# Reading an antibody interface with 6-phosphogluconolactonase, one round at a time

The starting design was an antibody Fv, a paired VH and VL, modeled against a Streptococcus 6-phosphogluconolactonase sequence that may represent just one domain of the protein.

Target sequence: MSQLLTFDISKRTFSSITLEHSSPSAIYPLKDKNLLFIEHTDYQFSPISFTIYNAETGEQVFHSLKELNPRPHYLEHVHQMDNRRLMIIFSDTLIIYDLQTKKITNKTSLSEDYVSGIWVNP

Starting design: VH: QVQLQQSGGGLVQPGGSMKIFCAASGFTFSDFFMDWVRQSPEKGLEWVAEIRTEEFDYETYYAESVKGRFTITRDDSKSRMSLQMNSLRAEDTGIYYCSGGIGIEFYWGQGTTVTVSS VL: DIQLTQTPLSLPVSLGDQASISCRSSQSLLRGNGNNYLHWYLQKPGQSPKLLIYKASNRFSGVPDRFSGSGSGTDFTLKISSVEAEDLGVYFCSQTYSDRTFGGGTKLEIK

Residues are numbered sequentially along each chain, without an antibody numbering scheme. Binder residues carry a VH or VL label, and all others belong to the target.

Both chains gathered around the target loop running from Asp42 to Phe45. VH Asp35 hydrogen-bonded to Tyr43, VL Thr96 held the backbone of Gln44, and side chains from both chains surrounded Phe45. On one flank, CDR-H2 formed salt bridges with Asp42, Lys66 and Arg71. On the other, CDR-L1 lay along Tyr74, Leu75 and Glu76.

The structures here were computed, so every effect on binding is a prediction and not a measurement.

## Round 1: VH F56M

Making VH F56M lowered predicted binding relative to the starting design. In CDR-H2, VH Phe56 had rested against Ile48 and Lys66, whereas the methionine variant gave no reliable model of the complex. A flat, rigid ring may suit that surface better than a flexible chain, but there were no new contacts to check this against. The phenylalanine stayed.

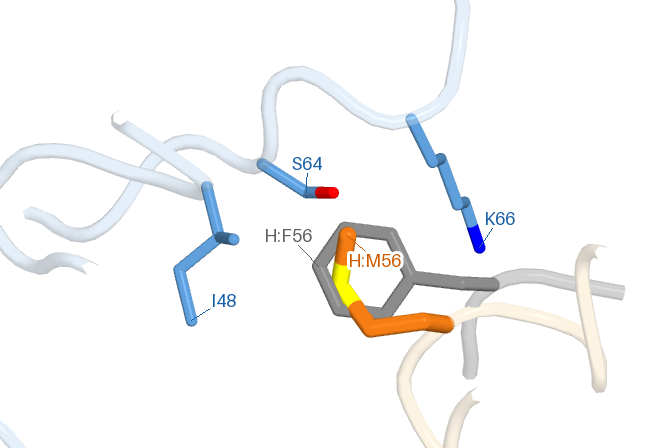
VH F56M near Ile48, Ser64 and Lys66, with the old side chain in gray, the new one in orange and target residues in blue. Dashes in these pictures mark polar contacts in a single prediction; the text counts only contacts that most of the models share.

## Round 2: VH G103T

With VH G103T in place, predicted binding was weaker than for the starting design. VH Gly103, in CDR-H3, had made backbone-to-backbone hydrogen bonds with Thr41 and Tyr43. The threonine variant could not be placed with confidence and was dropped. Such a close main-chain approach may leave little room for a branched side chain.

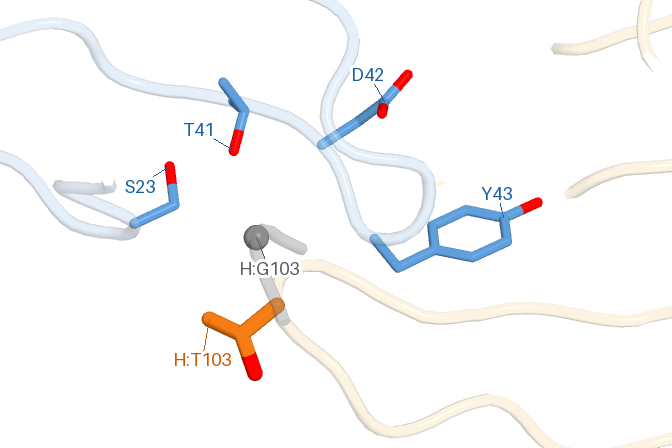
VH G103T beside target Ser23, Thr41, Asp42 and Tyr43.

## Round 3: VH G103R

VH G103R was also unfavorable for predicted binding. Again, the glycine's backbone pairing with Thr41 and Tyr43 gave way to an uncertain model. Arginine and threonine differ in shape and charge, so the shared result suggested a need for glycine's small size or backbone freedom. The starting design remained the best so far.

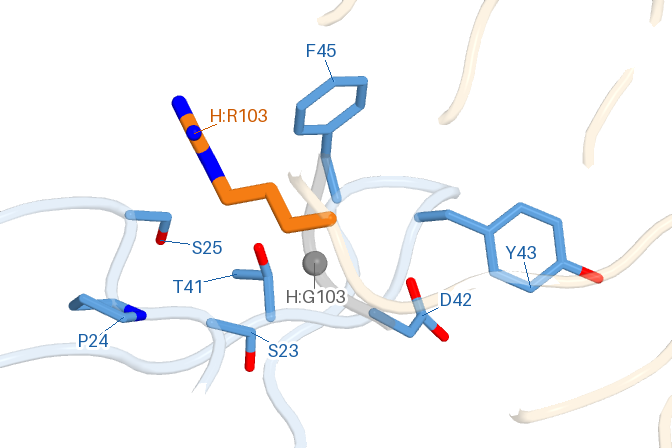
VH G103R among target Ser23, Pro24, Ser25, Thr41, Asp42, Tyr43 and Phe45.

## Round 4: VL N33I

For the VL N33I variant, predicted binding strength grew substantially. In CDR-L1, VL Asn33 had hydrogen-bonded to the Leu75 backbone and touched Glu76. Isoleucine instead nestled against Tyr28, Leu75 and His77, while its main chain paired with that of Glu76.

Its neighbors gained contacts too. VL Arg31 formed a salt bridge with Glu76, VL Asn35 hydrogen-bonded to Tyr28, and VL Tyr37 took over the bond to the Leu75 backbone. Hydrogen bonds from VL Arg31 to Tyr74 and from VH Gly103 to Tyr43 were lost. The likely benefit was a hydrophobic side chain covering a partly nonpolar patch while the loop settled along the target's strand. This became the best design so far.

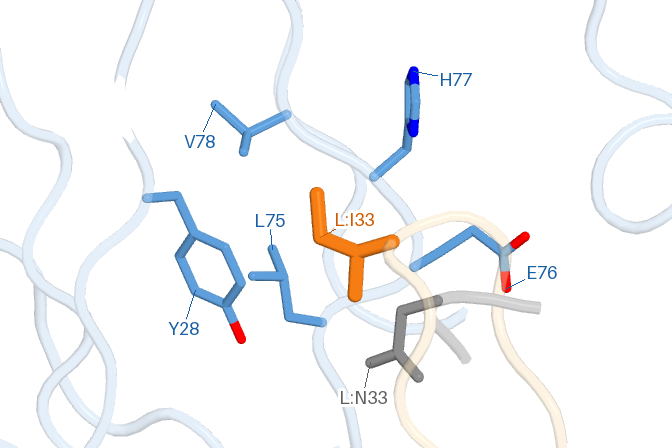
VL N33I with target Tyr28, Leu75, Glu76, His77 and Val78.

## Round 5: VH R52G

The VH R52G variant's predicted grip was looser than that of the best design so far. By this stage, VH Arg52 in CDR-H2 no longer showed its initial salt bridge to Asp42 and sat near the like-charged Arg71, so removing it might have looked helpful.

Glycine made no lasting target contact. VH Tyr61 lost touch with Arg71, although VH Phe56 reached that residue, VH Glu55 bonded to Ser64 and VH Ile104 met Ser25. These exchanges did not clearly explain the decline; perhaps the arginine supported the loop's shape. It was retained.

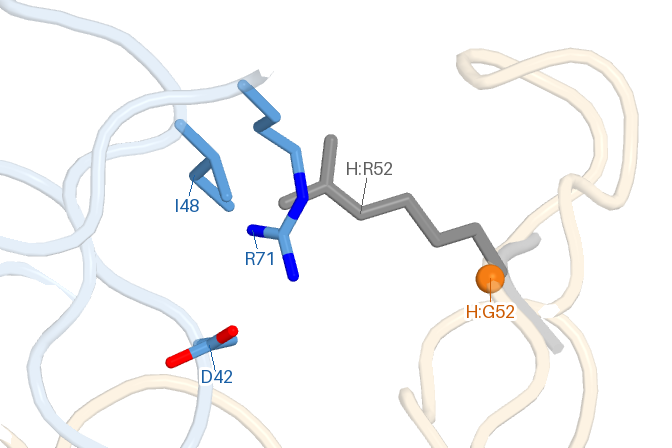
VH R52G near target Asp42, Ile48 and Arg71.

## Round 6: VL G32L

Introducing VL G32L reduced predicted binding. VL Gly32, in CDR-L1, had used its backbone to hydrogen-bond with Glu76. Leucine preserved that bonding and added side-chain contact with Glu76, His77 and Ile118. Elsewhere, VH Asp57 gained a salt bridge to Lys66 and VL Arg31 a hydrogen bond to Tyr74, while VL Tyr97 lost contact with Tyr74.

The interface looked richer on balance, so the contacts offered no clear reason for the result. The N33I design remained the best so far.

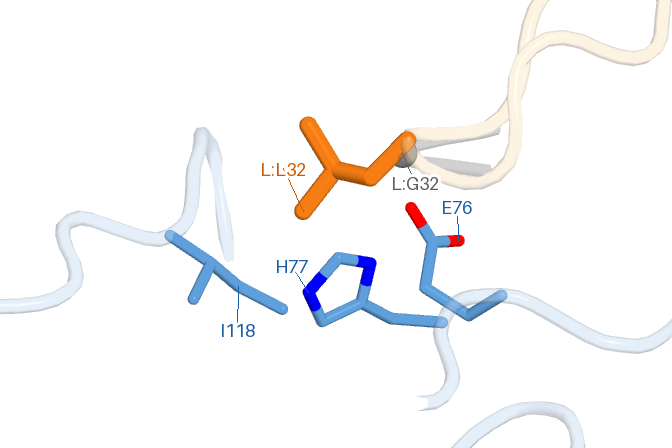
VL G32L against target Glu76, His77 and Ile118.

## Round 7: VL R31F

With VL R31F in place, predicted binding was far weaker than for the best design so far. VL Arg31 had lain against Tyr74 and Glu76 and formed a salt bridge with the latter. The phenylalanine variant yielded no trustworthy binding pose and was set aside. Phenylalanine cannot pair with a carboxylate, which may have mattered in this version of CDR-L1.

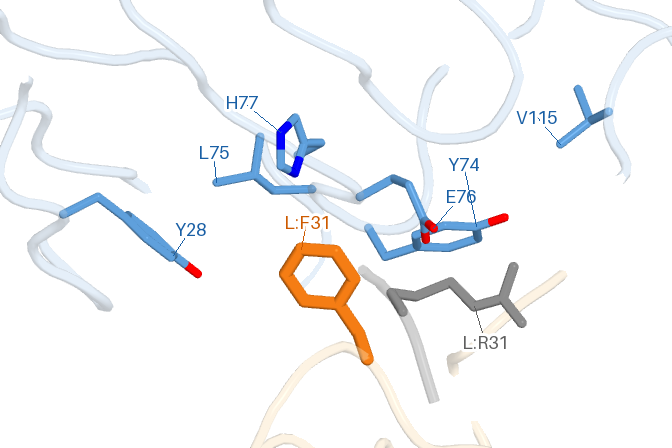
VL R31F amid target Tyr28, Tyr74, Leu75, Glu76, His77 and Val115.

## Round 8: VL Y97V

VL Y97V was favorable for predicted binding. Both the old tyrosine and the new valine touched Tyr74 from CDR-L3, and no other contacts changed. A compact side chain may have fitted more comfortably beside the target's ring, though the contacts alone did not show why. Y97V joined N33I in the best design so far.

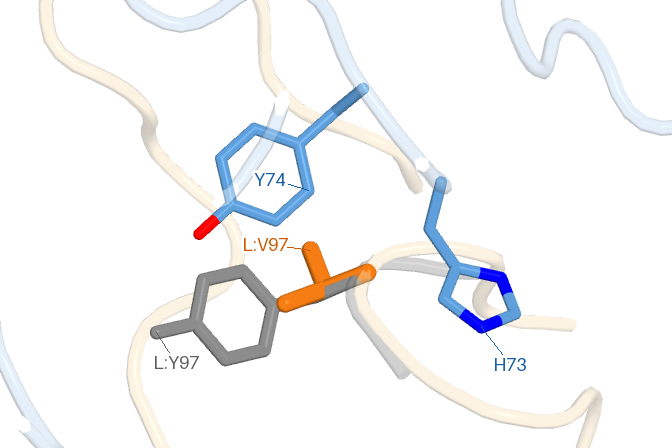
VL Y97V next to target His73 and Tyr74.

## Round 9: VH F106E + VL G32L

For the VH F106E + VL G32L variant, predicted binding strength increased. In CDR-H3, glutamate maintained the contact that VH Phe106 had made with Tyr43. Nearby, VH Ser99 gained backbone and side-chain hydrogen bonds to Tyr43, and VH Asp35 gained one to Gln44.

VL Leu32 kept the glycine's bond to Glu76, added main-chain pairing with it, and spread across Glu76, His77, Ser116, Gly117 and Ile118. G32L alone had lowered predicted binding in round 6, but that was before Y97V, and F106E was never tried alone. Neither substitution could therefore take the credit. Both were carried forward.

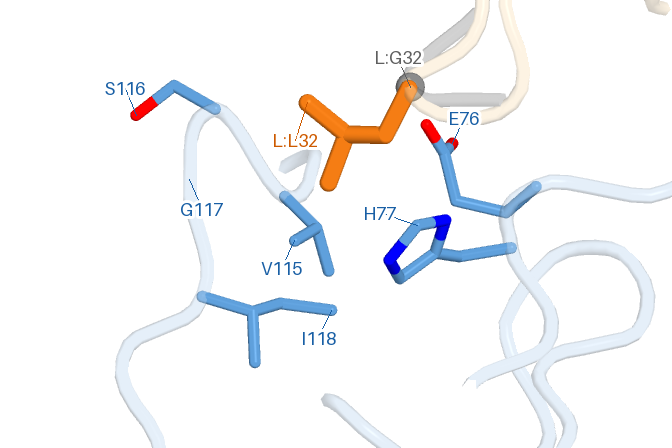
VL G32L with target Glu76, His77 and the stretch from Val115 to Ile118.

## Round 10: VH F56Y + VL V97Y

The VH F56Y + VL V97Y variant's modeled hold on the target was looser than before. VH Tyr56 kept the phenylalanine's contacts with Ile48 and Lys66 and added a hydrogen bond to the Ile48 backbone. VL Tyr97 touched Tyr74, as valine had. Around Gln44, VL Thr96 gained contact and VH Glu50 lost a hydrogen bond.

Undoing round 8 was a plausible cause, but the pairing left the effect of F56Y unresolved. Neither substitution was kept.

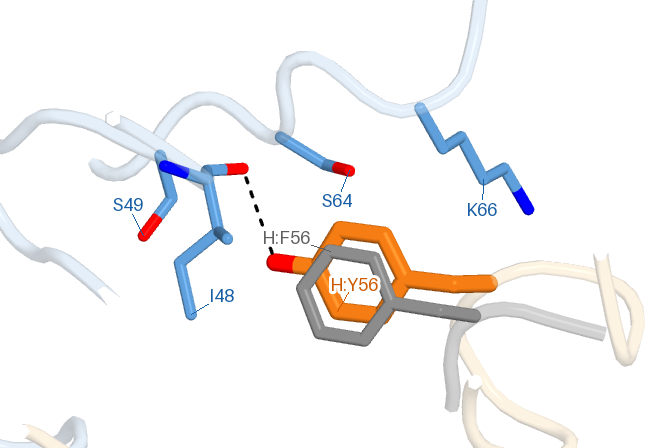
VH F56Y near target Ile48, Ser49, Ser64 and Lys66.

## Round 11: VH D35N + VH S99W

Combining VH D35N + VH S99W brought predicted binding down. In CDR-H1, VH Asp35 had hydrogen-bonded to both Tyr43 and Gln44, while asparagine bonded only to Tyr43. Tryptophan kept the backbone bond from VH Ser99 to Tyr43 but replaced its side-chain bond with bulk against Tyr43 and Gln44.

VH Phe33 traded packing against Tyr43 for a backbone hydrogen bond, and VL Thr96 lost its bond to the Gln44 backbone. Disturbing this polar network probably contributed, though the two substitutions could not be separated. The round 9 design stayed ahead.

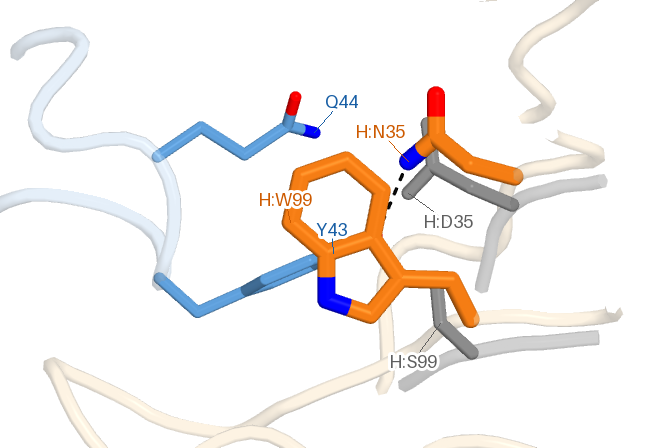
VH D35N + VH S99W around target Tyr43 and Gln44.

## Round 12: VL R31F

With VL R31F in place this time, predicted binding was about the same as for the best design so far. Phenylalanine still lay against Tyr74 and Glu76, without arginine's hydrogen bond and salt bridge. The VH Glu50 bond to Gln44 and the VL Asp99 salt bridge to Arg71 also disappeared, while VH Ser99 and VL Thr96 gained packing with Tyr43 and Gln44, respectively.

The contrast with round 7 suggested that the substitutions acquired since then had made the interface less dependent on this arginine. With no improvement, it stayed.

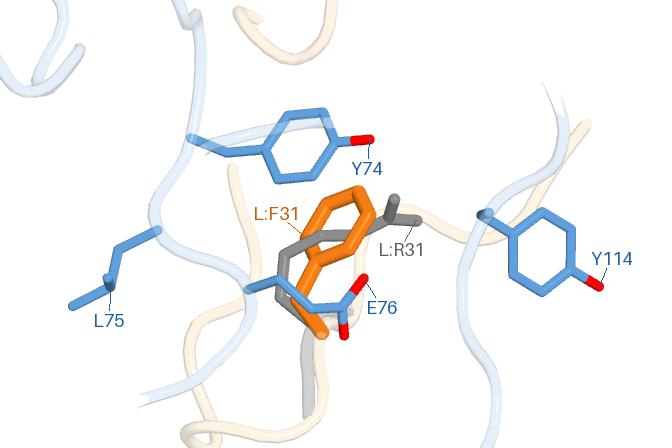
VL R31F beside target Tyr74, Leu75, Glu76 and Tyr114.

## Round 13: VH E105W

VH E105W was neutral for predicted binding. In CDR-H3, glutamate and tryptophan alike only grazed Tyr43. The position probably lay too far from the target for its size or charge to matter much, and the substitution was not adopted.

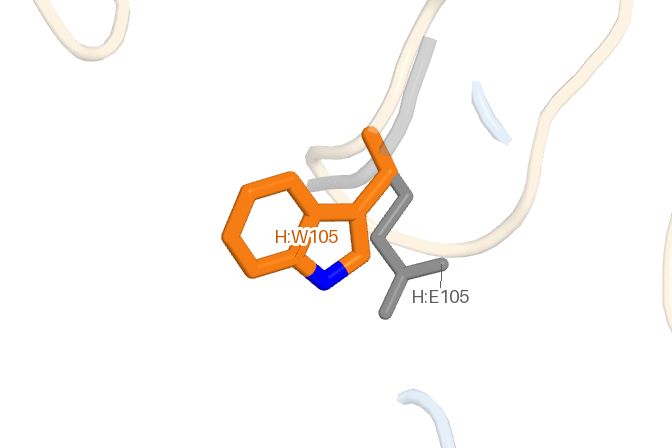
VH E105W, with no target residue close enough to be drawn.

## Round 14: VH S99D + VL Y54D

For the VH S99D + VL Y54D variant, predicted binding strength held roughly steady. VH Asp99 kept the backbone bond to Tyr43 and exchanged serine's side-chain bond for simple contact. At framework position VL 54, aspartate still touched Phe45, as tyrosine had. VH Phe33 gained a backbone bond to Tyr43, and VL Thr96 settled against Gln44.

Both positions may be tolerant, or opposing effects may have canceled. The pair was not carried forward.

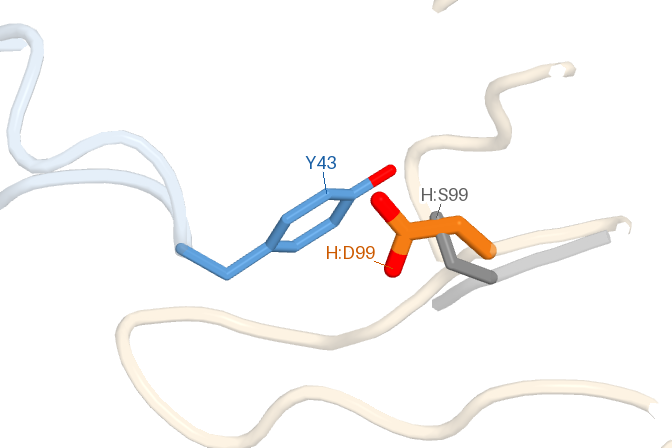
VH S99D next to target Tyr43.

## What this target wants from a binder

The overall best was the round 9 design, carrying VH F106E and VL G32L + N33I + Y97V. Its interface was modeled confidently, and its predicted binding was far stronger than the starting design's.

Final design: VH: QVQLQQSGGGLVQPGGSMKIFCAASGFTFSDFFMDWVRQSPEKGLEWVAEIRTEEFDYETYYAESVKGRFTITRDDSKSRMSLQMNSLRAEDTGIYYCSGGIGIEEYWGQGTTVTVSS VL: DIQLTQTPLSLPVSLGDQASISCRSSQSLLRLIGNNYLHWYLQKPGQSPKLLIYKASNRFSGVPDRFSGSGSGTDFTLKISSVEAEDLGVYFCSQTVSDRTFGGGTKLEIK

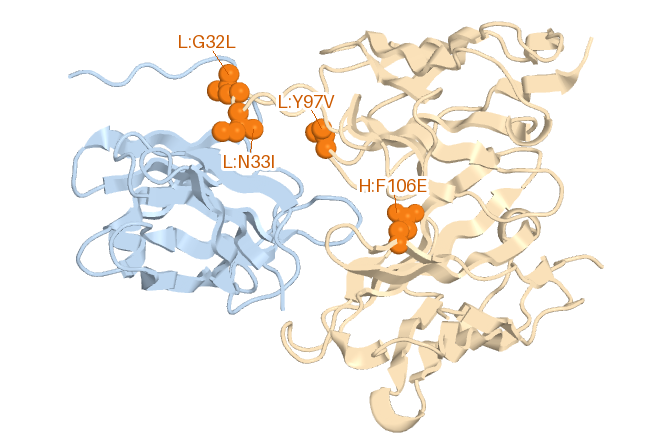
The whole final complex, with the target in pale blue, the binder in pale orange and side chains that differ from the start as orange spheres.

The predictions favored a CDR-L1 that paired its backbone with Glu76 and placed hydrophobic isoleucine at VL 33 against Tyr28, Leu75 and His77. They also favored compact valine over tyrosine at VL 97, beside Tyr74. VL Leu32 and VH Glu106 were supported only as a pair, and the need for a positive charge at VL 31 depended on the rest of the design.

At the central loop, the favored design offered Tyr43 and Gln44 small polar partners in VH Asp35 and VH Ser99, and kept aromatic VL side chains around Phe45. VH Gly103 allowed a close backbone approach to Thr41, while VH Phe56 covered Ile48 and Lys66.

The models argued against adding a side chain at VH 103, putting methionine at VH 56, reducing VH Arg52 to glycine, or combining VH D35N with VH S99W. Extra contacts alone did not reliably signal better predicted binding, so each substitution is best judged in the design that will carry it.